Engineer: This site asks a binder to cover exposed hydrophobic side chains on β-strands while accommodating the acidic groups beside them. The target is a WYL domain-containing protein from Geomicrobium: MIGYVLQHSLSSGKPVSIIYEAKDGILSQRRVTVRRMDENTALVWCHYKRAVRTLKIANILSAEKQKEYA

The starting antibody Fv is: VH: EVQLVESGPALVKPTQTLTLTCSFSGFSLSTSDVYPSWIRQPPGKALEWLALILTLGSLTYITYSSSLKTRLTISKDTSKSQVVLTMTNMDPVDTATYYCARLQMREGRILHNYDLWGRGTLVTVSS VL: QPVLTQPPSASGTPGQRVTISCSGSSSNLGDLGVSWYQQVPGTAPKLLIYGNDKRASGVPDRFSGSKSATSASLAISGLQSEDEADYYCAAADSSPKAGTVFGGGTKLTVL

Computed backbone of the complex, before any changes:
Amino acid sequence: MIGYVLQHSLSSGKPVSIIYEAKDGILSQRRVTVRRMDENTALVWCHYKRAVRTLKIANILSAEKQKEYA
Amino acid sequence: EVQLVESGPALVKPTQTLTLTCSFSGFSLSTSDVYPSWIRQPPGKALEWLALILTLGSLTYITYSSSLKTRLTISKDTSKSQVVLTMTNMDPVDTATYYCARLQMREGRILHNYDLWGRGTLVTVSS
Amino acid sequence: QPVLTQPPSASGTPGQRVTISCSGSSSNLGDLGVSWYQQVPGTAPKLLIYGNDKRASGVPDRFSGSKSATSASLAISGLQSEDEADYYCAAADSSPKAGTVFGGGTKLTVL
């Protein structure tokens, strides 16, 4: 389920929203675009921080495609 | 006054599906600092965590006990101030008091701090 | 083989200090810490301690918590007859994320 959303971001170049648990246990919602991924990690563009980050896929708790309204 | 009240059948036959409702008052399910959970306790035995539903921003994370995940479903109805747990294929070993409880996030973290519990509801599974 | 191990029982006399241990892996007893619950028979659990050593609202100072790398402790000083209850530790489960694991519980008897 999370993998399908991440793969959609990778193939389409569109952003997705995630809940991510950082190594210090802090949970946050992030808007990211997936640039590359393997079975364990995702290289993403973090839209709010304007930076590339490597995220552990195991630490992505939830992922959802961006809702598109007018 | 903030409180949680569990409701559901006291007796269930083996193989039936259990549906439990947690009704809460004195706060809104849409607040970001309230995360409903279900925990059970067989008579004379330890507490066992079952499920959590967590909303952060626009996203929801639902998670279940690894050993029971194929049998559990949790849902939230904010308009009714209710959280519902279903558990399929009930067995006599599932006889327990079922609690709903509130988890609060502290400084962005889950510290496993269930600070509000319902009174619990005893569910007996017997043929 | 429980993830969190507690002694099944403990005892003390009024006025004494009693400790209850909770042993687990360094991952379960990591940065998110340990919480402790009191359960008087026939009632729901009550949160005593979270984050290893922080008292929940309304909990008397005589309840305190501490943690080492693989063990946590609940201490009750000035033991009172109403402290007779079951005590549970809790921590993060190794899976799933945000899942909770409880210890097996300790029955405290006040002699």

Analyst: The structures and outcomes here are all model predictions, and experiments might disagree. H: and L: mark the binder's heavy and light chains, each numbered sequentially, and unprefixed residues belong to the target. The best design so far is the incumbent.

Engineer: H:Y61 in CDR-H2 rests on L61, and H:G108 in CDR-H3 makes a backbone hydrogen bond with L27. If the starting design acquires H:Y61F and H:G108I, which way does binding move?

Analyst: Downward, most likely. Both contacts survive, so they don't explain the predicted decline. Losing the tyrosine hydroxyl or the glycine's flexibility could be responsible.

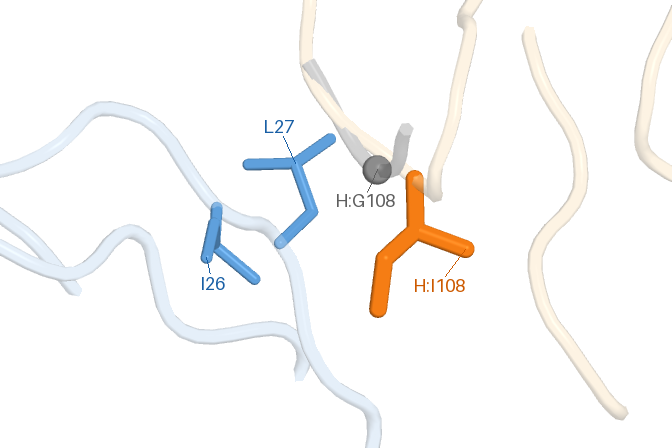
H:G108I near I26 and L27, with the old side chain gray, the new one orange and target residues blue. Dashes in these pictures mark polar contacts in a single prediction; the discussion ignores those that don't recur across predictions.

Engineer: L:L32 in CDR-L1 grazes G25, while H:T55 and L:P96 have no lasting target contact. Is binding diminished in the mutant with H:T55I, L:L32Y and L:P96I?

Analyst: No, it is predicted to be enhanced, and this becomes the incumbent. L:Y32 hydrogen-bonds to E21 and lies against D24 and G25. The backbone bond with L27 passes from H:G108 to H:I110, and H:L111 meets I26. Neither new isoleucine engages the target. A ring carrying a hydrogen-bond donor plausibly suits this acidic edge, though the three edits aren't separated.

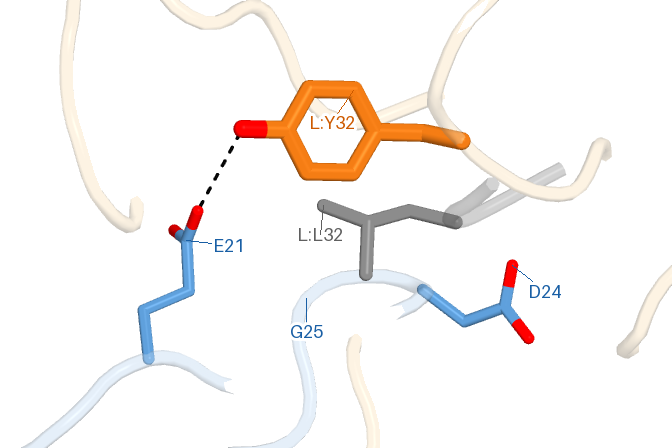
L:L32Y with E21, D24 and G25, the old binder overlaid on the new pose.

Engineer: H:H112 in CDR-H3 only brushes G25. Does the H:H112L mutant bind more tightly than the incumbent?

Analyst: No, far less tightly in the prediction. The leucine finds no steady partner, the L27 backbone bond reverts to H:G108, H:L111 leaves I26, and L:Y32 leaves D24. The histidine may hold the loop in register.

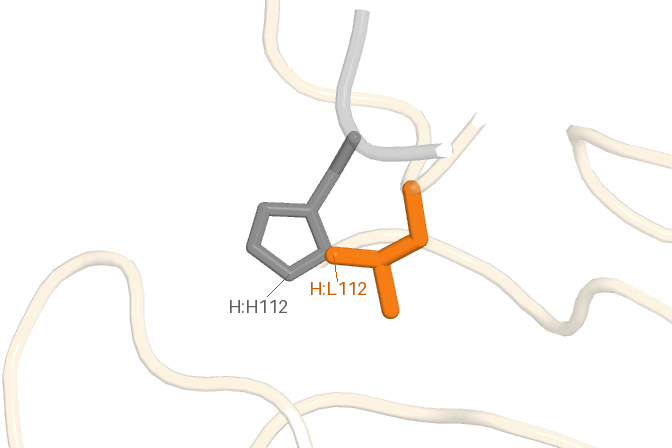
H:H112L, the old binder overlaid on the new pose, with no target residue close enough to draw.

Engineer: H:I110 both packs against L27 and bonds to its backbone, and L:D31 skims D24. What consequence do H:I110F and L:D31N have?

Analyst: Predicted binding becomes much weaker. H:F110 keeps both interactions and L:N31 just reaches K23 and D24, so the contacts give no clear cause. The ring may be too bulky beside L27.

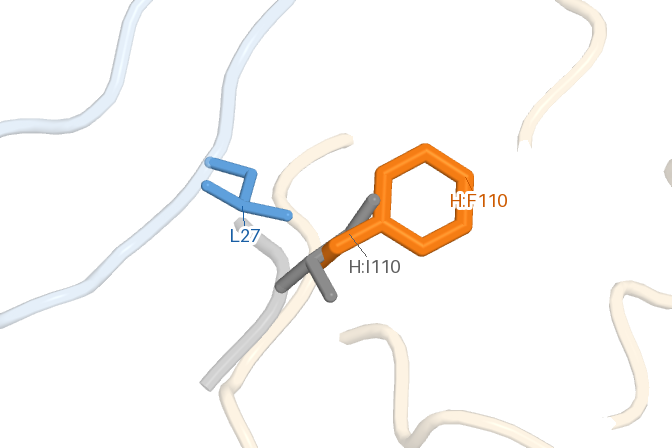
H:I110F beside L27.

Engineer: H:Y61 rests on L61, and L:Y32 engages E21, D24 and G25. Is binding better after H:Y61V and L:Y32P, or not?

Analyst: It is predicted to be far worse. H:V61 touches I19 and L61, but L:P32 loses hold of the target, and CDR-H3 slips back to its earlier backbone pairing. Proline cannot donate a hydrogen bond to E21, which probably contributes.

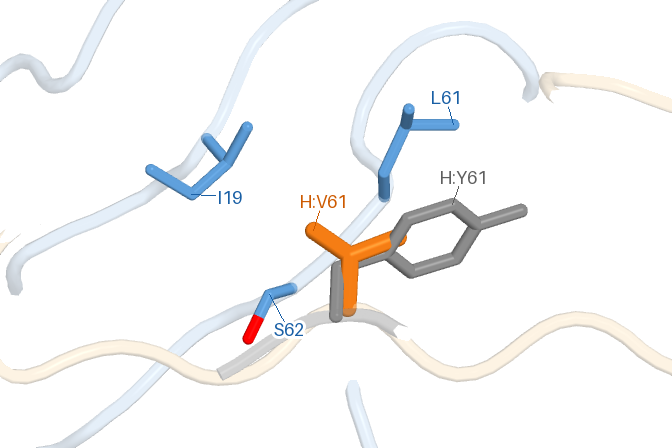
H:Y61V with I19, L61 and S62.

Engineer: H:L59 nestles among S17, I18, I19, Q29, S62, A63 and E64. H:T60 makes a backbone hydrogen bond to S62, and L:G33 lightly touches D24. Could you check whether H:L59Y, H:T60S and L:G33K give the target a stronger partner?

Analyst: A much weaker one is predicted. The mutant can't be placed reliably, so its contacts are unknown. Tyrosine might overfill the leucine's niche, but any of the edits could be responsible.

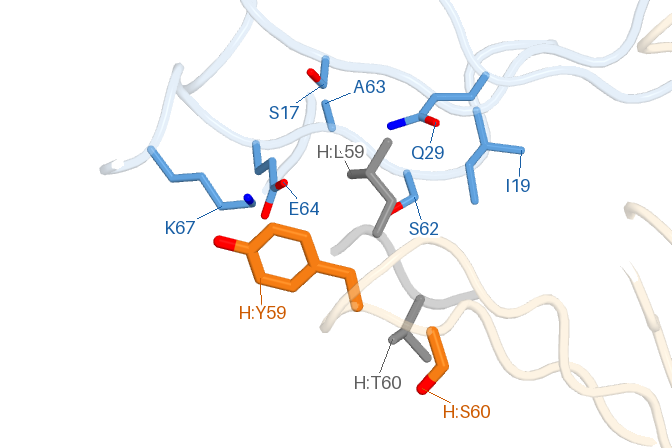
H:L59Y and H:T60S overlaid on the earlier pose, near S17, I19, Q29 and S62 to E64.

Engineer: H:L54 grazes L27, H:L56 lies against I19 and Q29, and H:L111 covers I26. With H:L54Q, H:L56V and H:L111V, where does binding go?

Analyst: Sharply downward, most likely. The modelled pose shifts. H:Q54 bonds to the backbone of G25 and L27, and H:V56 meets I19, L27 and S28. But H:V111 loses I26, H:L59 loses S17 and I18, and H:S58 loses its hydrogen bond to E64. The new polar contacts apparently cannot make up for unseating CDR-H2.

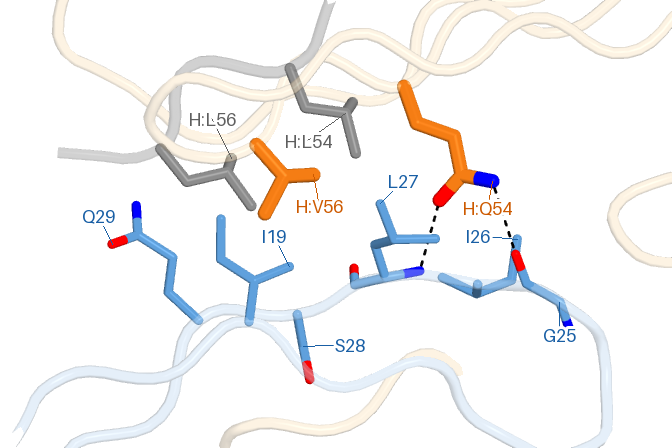
H:L56V and H:L54Q with I19 and G25 to Q29.

Engineer: Take H:Y61, on L61, by itself. Is binding diminished by H:Y61M?

Analyst: Yes, greatly diminished in the model. Methionine reaches both L61 and S62, so lost contact isn't the explanation. A flexible chain may be a poor substitute for a rigid ring.

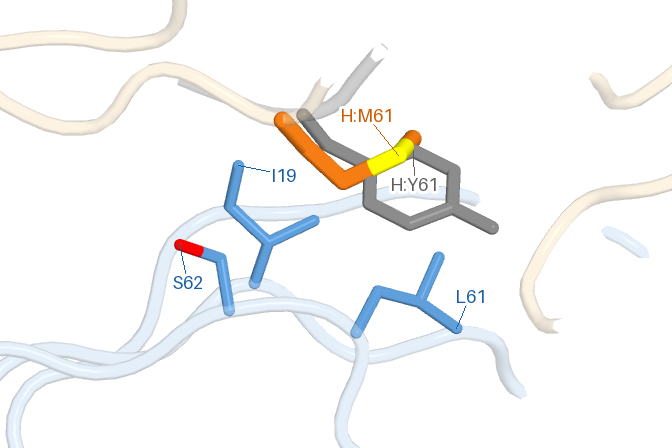
H:Y61M with I19, L61 and S62.

Engineer: At that same contact with L61, does H:Y61E bind more tightly than the incumbent?

Analyst: No, it is expected to bind far less tightly, and no trustworthy pose emerges. Burying a carboxylate against leucine would be costly, although the methionine result suggests that losing the tyrosine is already a problem.

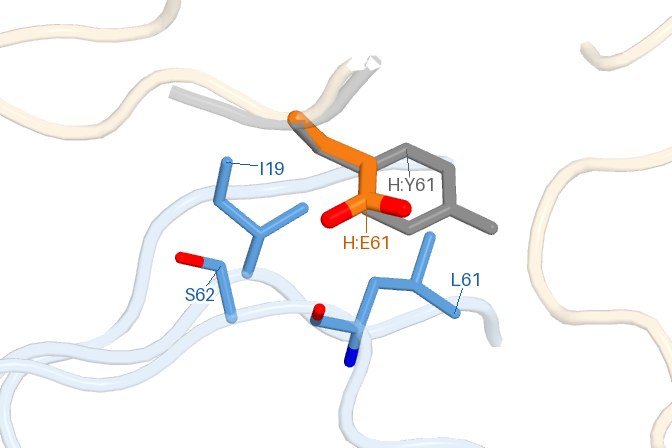
H:Y61E with I19, L61 and S62.

Engineer: H:S58 in CDR-H2 hydrogen-bonds to E64. What does H:S58N do to binding?

Analyst: It becomes much weaker in the prediction. The hydrogen bond disappears, leaving only glancing contact with Q29 and E64. Asparagine can donate too, so serine's short reach and geometry probably matter.

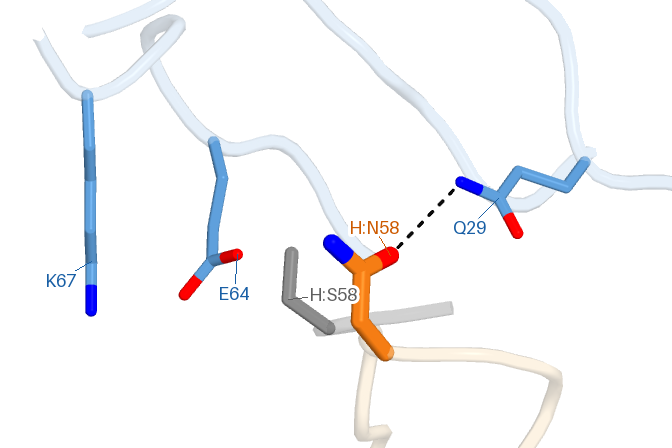
H:S58N with Q29, E64 and K67.

Engineer: H:I110 holds L27 by backbone and side chain, and L:G33 in CDR-L1 hardly touches D24. Is binding better after H:I110V and L:G33S?

Analyst: Better, yes, as predicted, and both edits join the incumbent. H:V110 keeps both L27 interactions, while L:S33 hydrogen-bonds to D24 through backbone and side chain. H:L54 now packs against I19 and L27, and H:L56 trades Q29 for S28. The hydroxyl likely suits the aspartate and the smaller valine may let neighbors settle, but their shares are unknown.

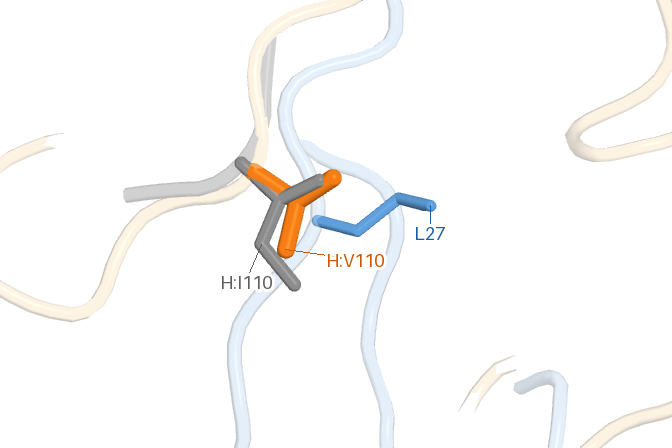
H:I110V beside L27.

Engineer: H:R109 lies on I26, H:V110 holds L27, and L:A98 in CDR-L3 brushes E21 and L27. Do H:R109T, H:V110A and L:A98Y make a stronger partner?

Analyst: No, a far weaker one, computationally. L:Y98 bonds to E21 and contacts L27 and L61, but the pose moves, and heavy positions 109 to 111 all lose their hold. The shortened side chains may cover the strand poorly, or the tyrosine may push the binder aside.

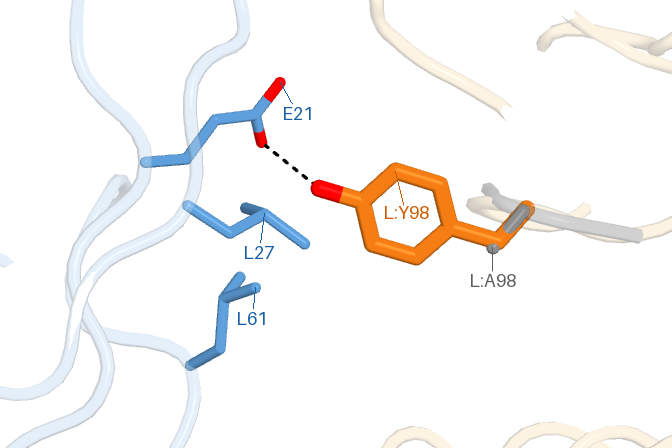
L:A98Y with E21, L27 and L61, the old binder overlaid on the new pose.

Engineer: H:S58 bonds to E64, H:L59 fills the niche by I19 and A63, and H:L111 covers I26. Which way would H:S58N, H:L59F and H:L111Q move binding?

Analyst: Steeply downward, most likely. H:F59 and H:Q111 keep their partners, but H:N58 detaches. The H:T60 bond to S62 and the L:S33 side-chain bond to D24 also go, and H:R109 approaches the like-charged R30. H:S58N has a large predicted cost alone, so this says little about the other two edits.

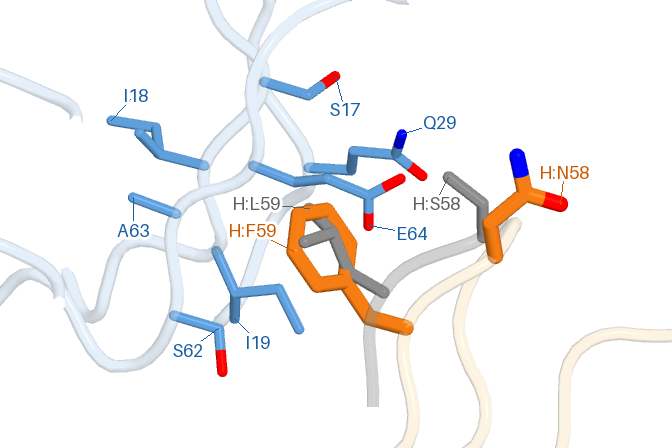
H:L59F and H:S58N with S17 to I19, Q29 and S62 to E64.

Engineer: H:P36, in CDR-H1, has no persistent target contact. Is binding diminished in the H:P36V mutant?

Analyst: No, predicted binding is enhanced, and the incumbent takes this edit. Valine doesn't engage the target either, so contacts can't account for the gain. It restores a backbone NH and favors β-structure, which might better support the binding loops.

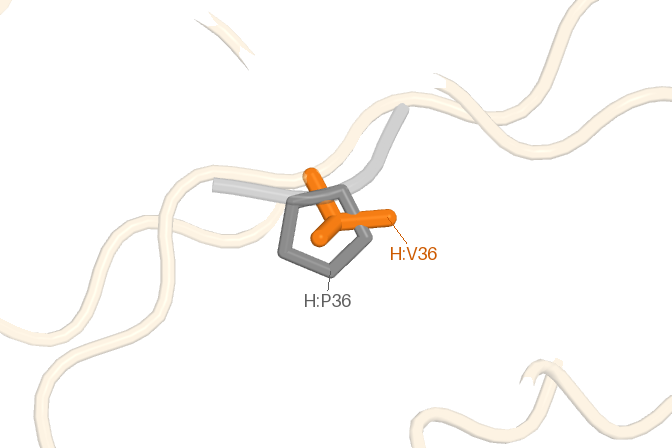
H:P36V, with no target residue close enough to draw.

Engineer: H:S58 bonds to E64, H:Y61 rests on L61, and H:R109 lies on I26. With H:S58V, H:Y61L and H:R109D, is binding tighter than the incumbent's?

Analyst: No, it is modelled as less tight. H:L61 and H:D109 keep their partners, but H:V58 merely grazes S17 and E64, and L27 loses its packing with H:L54 and H:V110. The missing serine hydroxyl and tyrosine are plausible causes, given the single edits at those positions.

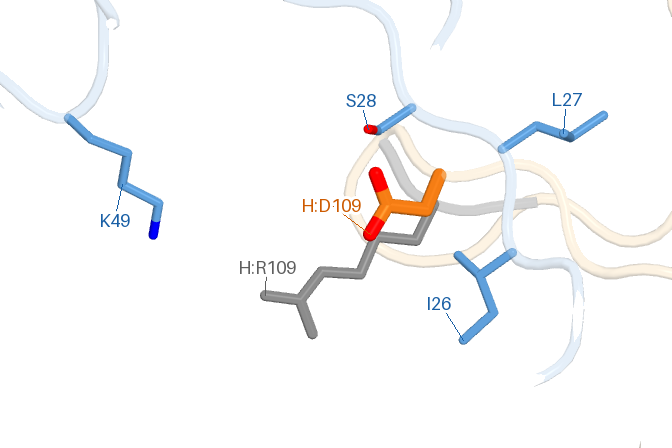
H:R109D with I26, L27, S28 and K49.

Engineer: Which design is best overall?

Analyst: The one carrying H:P36V, H:T55I, H:I110V, L:L32Y, L:G33S and L:P96I. It has a confidently modelled interface and is predicted to bind far better than the start. Its sequence is: VH: EVQLVESGPALVKPTQTLTLTCSFSGFSLSTSDVYVSWIRQPPGKALEWLALILILGSLTYITYSSSLKTRLTISKDTSKSQVVLTMTNMDPVDTATYYCARLQMREGRVLHNYDLWGRGTLVTVSS VL: QPVLTQPPSASGTPGQRVTISCSGSSSNLGDYSVSWYQQVPGTAPKLLIYGNDKRASGVPDRFSGSKSATSASLAISGLQSEDEADYYCAAADSSIKAGTVFGGGTKLTVL

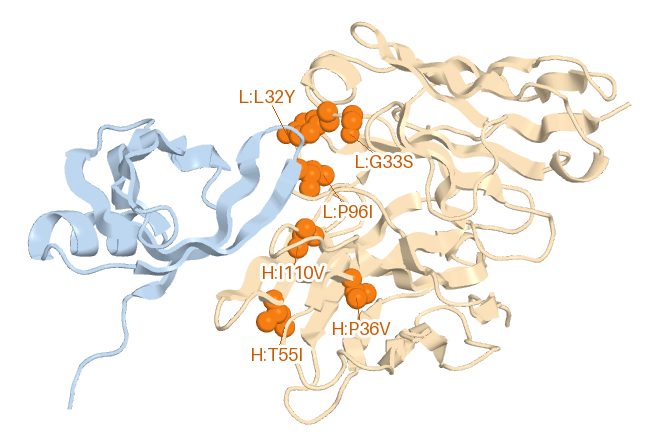
The final complex, target pale blue and binder pale orange, with side chains that differ from the start as orange spheres.

Engineer: So what does this target want from a binder?

Analyst: The predictions favor aliphatic cover for I19 and L27, from H:L54, H:L56, H:L59 and a compact, branched H:V110 that pairs with the L27 backbone. H:R109 and H:L111 cover I26, H:T60 bonds to S62, and L61 is best served by H:Y61. The acids favor well-placed donors: H:S58 for E64, L:S33 for D24, and L:Y32 for E21, alongside a salt bridge from L:K97. Behind the interface, H:H112 and H:V36 are preferred.

The predictions argue against replacing H:Y61, H:S58 or H:H112. Less certainly, since those edits come in groups, they disfavor aromatics at heavy positions 59 and 110, trimming the CDR-H3 side chains that cover I26, and gaining contacts at the price of a shifted pose.